Engineer: The site on this Sphingomonadales glutathione peroxidase is mostly loop, mixing aromatic rings and a methionine with polar groups and lysines. How does a small helical binder cover the greasy parts while satisfying the polar ones?

The target sequence is MVFSATRAQTPPPPVSAPAPASAVGKPAAKSAYDFTLTRIDGKPLPLSAYKGQVVLLVNTASFCGFTPQYEGLQKLQTAYQGKGFTVIGVPSGDFMSQEYDDNGKIKEFCDTKFGITFPMAEKAHVKGPQAIPLYRWAKAQIPAENEPKWNFHKFLIGKDGKVIAGFNSKVTPQSPELTGAIEKAIKA

The starting binder is MSEVEKEVYKILEPQFKEDGIEEEDTDGVVDEVIYTFEQKNGKKLKGNTEKNKDKIIKLFRYLVKKGR

Analyst: It begins with its second helix against the target's C64, G65, F66 and W150, and acidic side chains paired with the target's K127 and K170. All structures and effects on binding here come from computation, not experiment.

Engineer: What does the opening round, D25→K + E32→R + T36→S in the second helix, do?

Analyst: It is expected to be a much weaker binder, so the start remains our template. D25 loses its salt bridge to the target's K127. E32 nestles against target residues C64, G65 and F66, hydrogen bonding to the G65 backbone, Q98 and W150; in a different pose, arginine pairs with the target's D101 instead. S36 has no steady contact. The charge reversals are plausible causes, though neither is isolated.

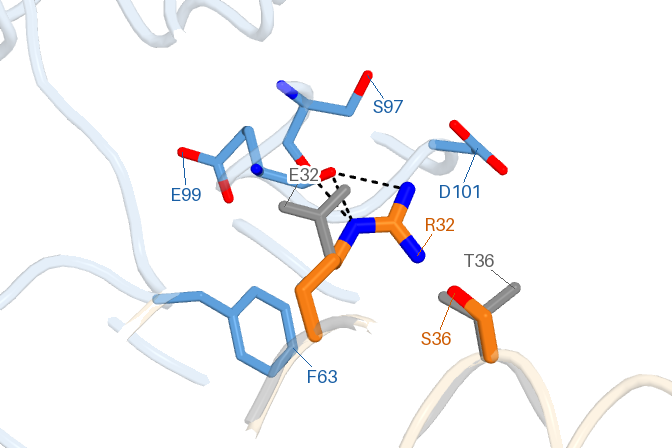
E32→R + T36→S near target F63, S97, E99 and D101, with the old binder laid onto the new pose, old side chains gray, new ones orange and target residues blue. Here and below, any dashes link polar atoms that lie close in one sampled model; only those that persist from model to model count as bonds in the text.

Engineer: And K66→N, in the third helix?

Analyst: Predicted binding is about the same, and the template stays. Lysine rests on the target's F63 while asparagine only grazes it, suggesting that contact contributes little.

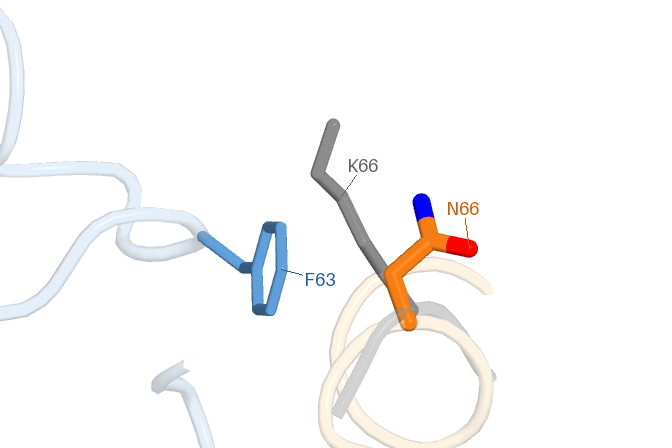
K66→N beside target F63.

Engineer: What about E24→A, in the second helix?

Analyst: That is expected to hurt badly and is dropped. Alanine touches the target's W150 but cannot pair with K127, and the binder's E5 also loses the target's K170. New contacts from the binder's Q15 to target M96 and Q98 apparently cannot replace those salt bridges.

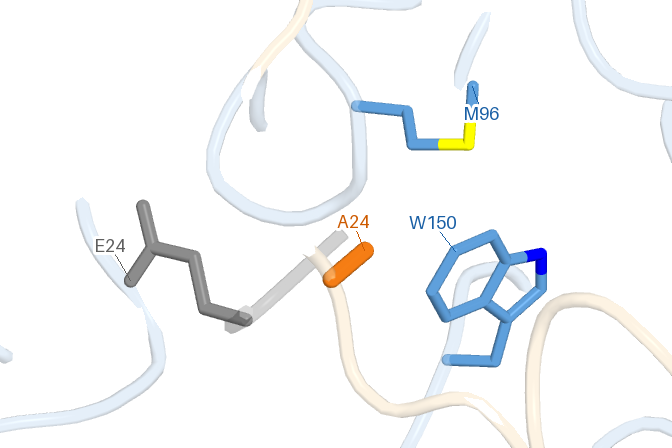
E24→A near target M96 and W150, with the old binder laid onto the new pose.

Engineer: Next is Q39→R + G67→S, in the second helix and the tail.

Analyst: The pair is expected to help and becomes the template. Q39 has no steady partner, whereas arginine lies against the target's P68. Glycine only skims the target's M96–Q98 loop; serine hydrogen bonds to the M96 backbone and packs against Q98. Either could supply the gain.

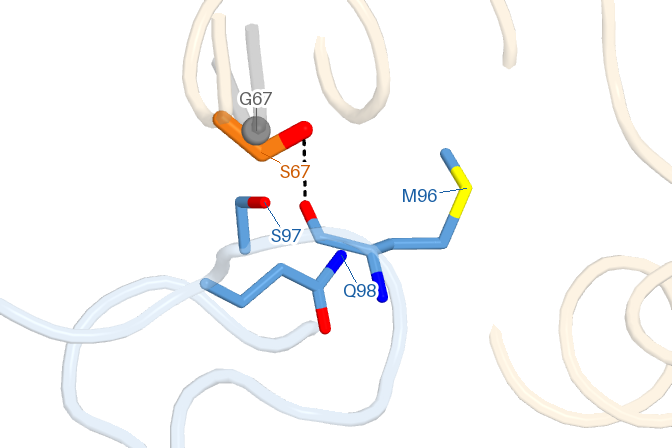
G67→S beside target M96, S97 and Q98.

Engineer: How does Y62→K fare in the third helix?

Analyst: It is expected to be a stronger binder and is carried forward. Neither side chain steadily touches the target. The binder's S67 gains a hydrogen bond to the target's Q98, so the effect may be indirect.

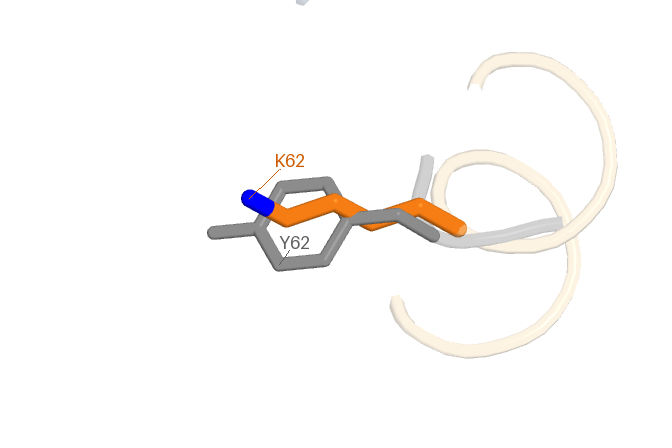
Y62→K, with no target residue close enough to draw.

Engineer: Suppose we make E32→D + Y35→F in the second helix.

Analyst: Expect a much weaker binder; the template stands. Aspartate keeps hydrogen bonds to target G65 and W150 but loses Q98 and the packing along C64–F66. The binder's S67 also loses Q98. Phenylalanine covers target G65 and F66 as tyrosine does, so I suspect the shorter acid, although the missing hydroxyl could matter.

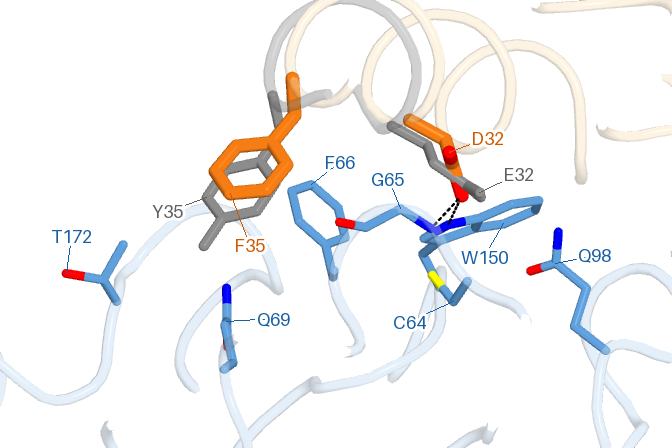
E32→D + Y35→F among target C64, G65, F66, Q98 and W150.

Engineer: What about E5→D, in the first helix, with E32→R?

Analyst: This is expected to hurt severely and is set aside. No reliable pose emerges, so the new contacts are unknown. The changes shorten the acid that reaches the target's K170 and put a cation where glutamate accepts hydrogen bonds.

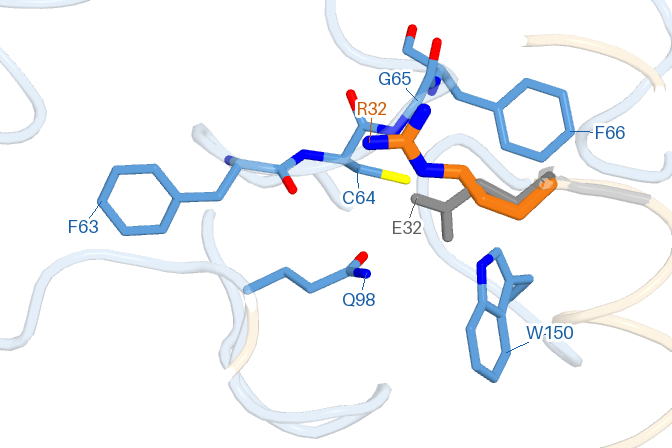
E32→R laid onto the template's pose, near target C64, G65, F66, Q98 and W150.

Engineer: Does D31→T, in the second helix, matter?

Analyst: It is expected to make little difference, so D31 stays. Both residues lean on the target's F66, and threonine also touches K170. The negative charge seems dispensable here.

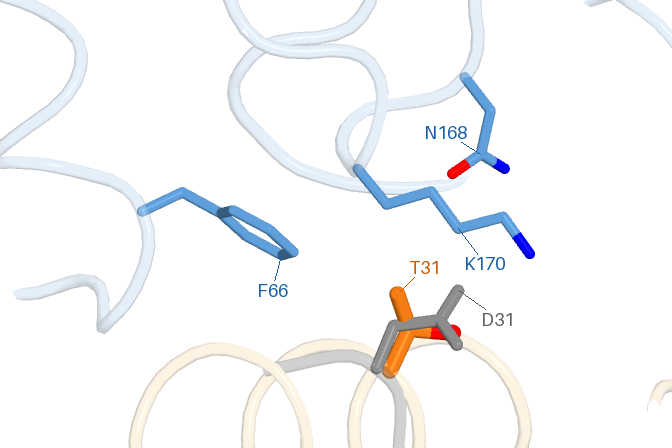
D31→T beside target F66, N168 and K170.

Engineer: How about E32→K + Y35→R + R39→H along that helix?

Analyst: A much weaker binder is expected, and we keep the template. The binder cannot be placed with confidence. It gives up the glutamate, the ring over target G65 and F66, and the arginine on target P68 together, so blame cannot be apportioned.

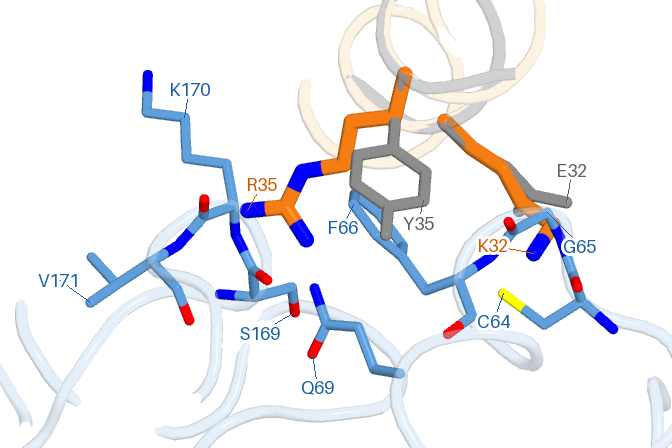
E32→K + Y35→R laid onto the template's pose, near target C64, G65, F66 and Q69.

Engineer: And Y35→K alone?

Analyst: It is expected to hurt greatly and is not kept. Lysine still meets the target's F66 but leaves G65, and the binder's S67 loses its bond to target Q98. Glycine leaves backbone exposed, which a flat ring probably covers better than a flexible, charged chain.

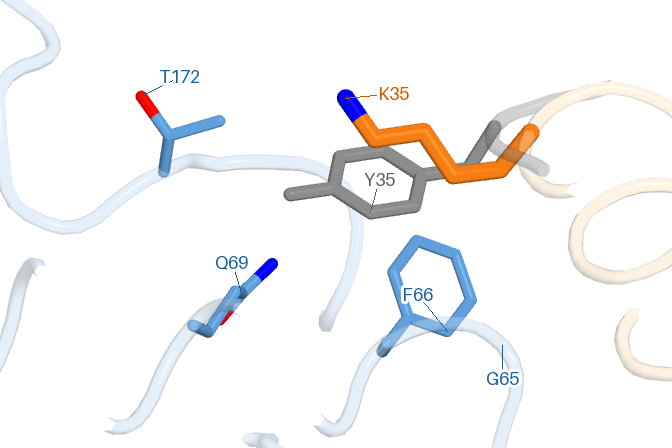
Y35→K near target G65, F66, Q69 and T172.

Engineer: What follows from D31→Y + E32→S?

Analyst: The variant is expected to bind far more weakly, leaving the template in place. The pose changes: position 31 moves from the target's F66 to F63, and S32 hydrogen bonds to the backbone of target M96 and S97. Serine may be too short for glutamate's network, or tyrosine too bulky.

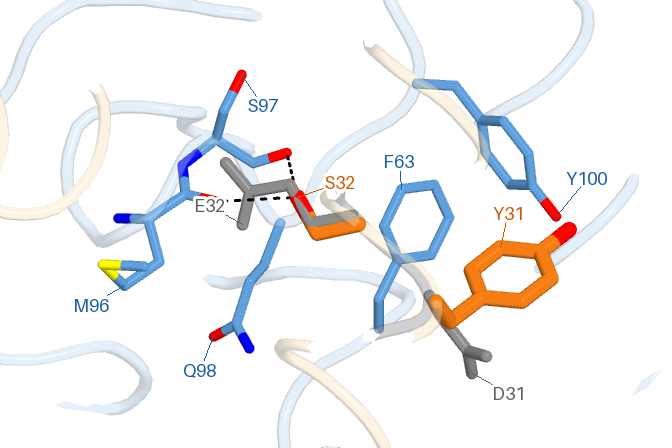
D31→Y + E32→S near target F63, M96, S97 and Q98, with the old binder laid onto the new pose.

Engineer: Consider I21→E, in a loop, with V29→T + E32→A.

Analyst: These are expected to hurt heavily and are discarded. No dependable pose results. In the template, I21 packs against the target's M96 and V29 against W150. Both become more polar, while alanine removes the side-chain hydrogen bonding at 32; any of these could contribute.

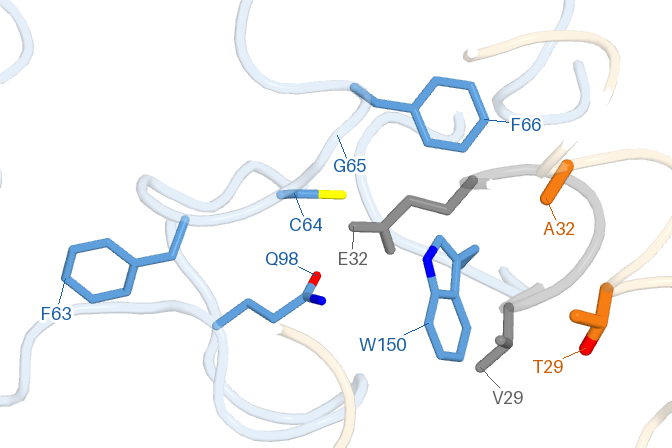
V29→T + E32→A laid onto the template's pose, near target C64, G65, F66 and W150.

Engineer: What of E5→Q + L63→F, in the first and third helices?

Analyst: That is expected to be a weaker binder, so the template holds. Neutral glutamine only brushes the target's K170, losing the salt bridge. Leucine skims target M96 and Q98, whereas the larger ring presses on G65. The binder's D25 and S67 also lose their bonds to target K127 and Q98, respectively. Lost charge or added bulk could be responsible.

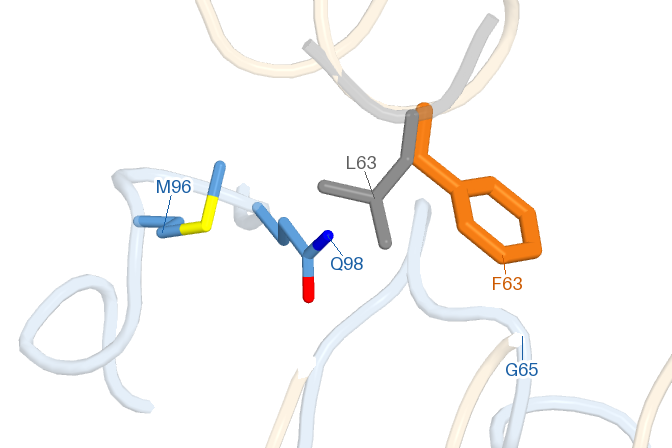
L63→F near target G65, M96 and Q98.

Engineer: And E32→R + Y35→F + S67→M?

Analyst: Much weaker binding is expected, and none is adopted. The placement is too uncertain to read contacts. Besides reversing the charge at 32 and removing tyrosine's hydroxyl, this removes the serine that hydrogen bonds to target M96 and Q98.

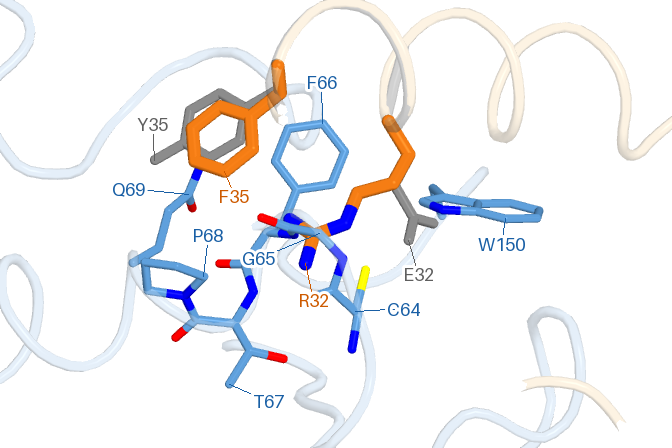
E32→R + Y35→F laid onto the template's pose, near target C64, G65, F66 and W150.

Engineer: How does T36→M + L63→V + K66→N do?

Analyst: It is expected to help and becomes the template. Methionine packs against the target's G65, which threonine only grazes, and valine just brushes Q98. N66 meets the target's F63, which K66 no longer steadily touches. The binder's R68 gains a backbone-to-backbone hydrogen bond with target S97, although I21 leaves target M96 and D25 loses target K127. Better coverage of G65 may contribute, but no change earns sole credit.

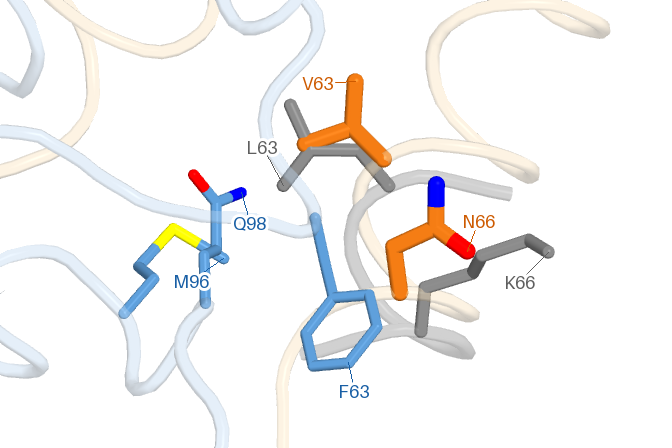
L63→V + K66→N near target F63, M96 and Q98.

Engineer: Which design is best overall?

Analyst: That one, expected to be a much stronger binder than the start. It carries T36→M + Q39→R + Y62→K + L63→V + K66→N + G67→S.

Its sequence is MSEVEKEVYKILEPQFKEDGIEEEDTDGVVDEVIYMFERKNGKKLKGNTEKNKDKIIKLFRKVVKNSR

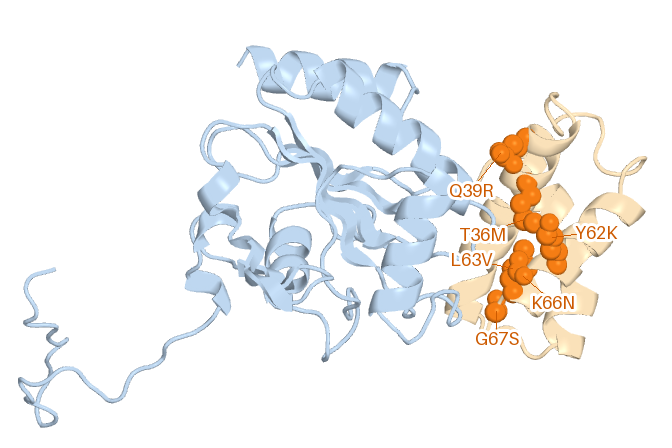
The whole final complex, with the target pale blue, the binder pale orange and side chains differing from the start as orange spheres.

Engineer: So what does this target want?

Analyst: The predictions favor glutamate at binder position 32, reaching the target's G65 backbone, Q98 and W150. Every variant replacing it fares far worse, though always alongside other changes. Single changes support tyrosine at 35, over target G65 and F66, and glutamate at 24, facing target K127. Less certainly, they favor an acid at 5 for target K170, nonpolar packing at 29 and 36, arginine at 39 on target P68, and serine at 67 beside target Q98. Lysine beats tyrosine at 62 without direct contact, while 31 and 66 tolerate the small polar replacements tried. The predictions argue against shortening or reversing the acid at 32, trading the ring at 35 for a cation, or stripping the charge from 24.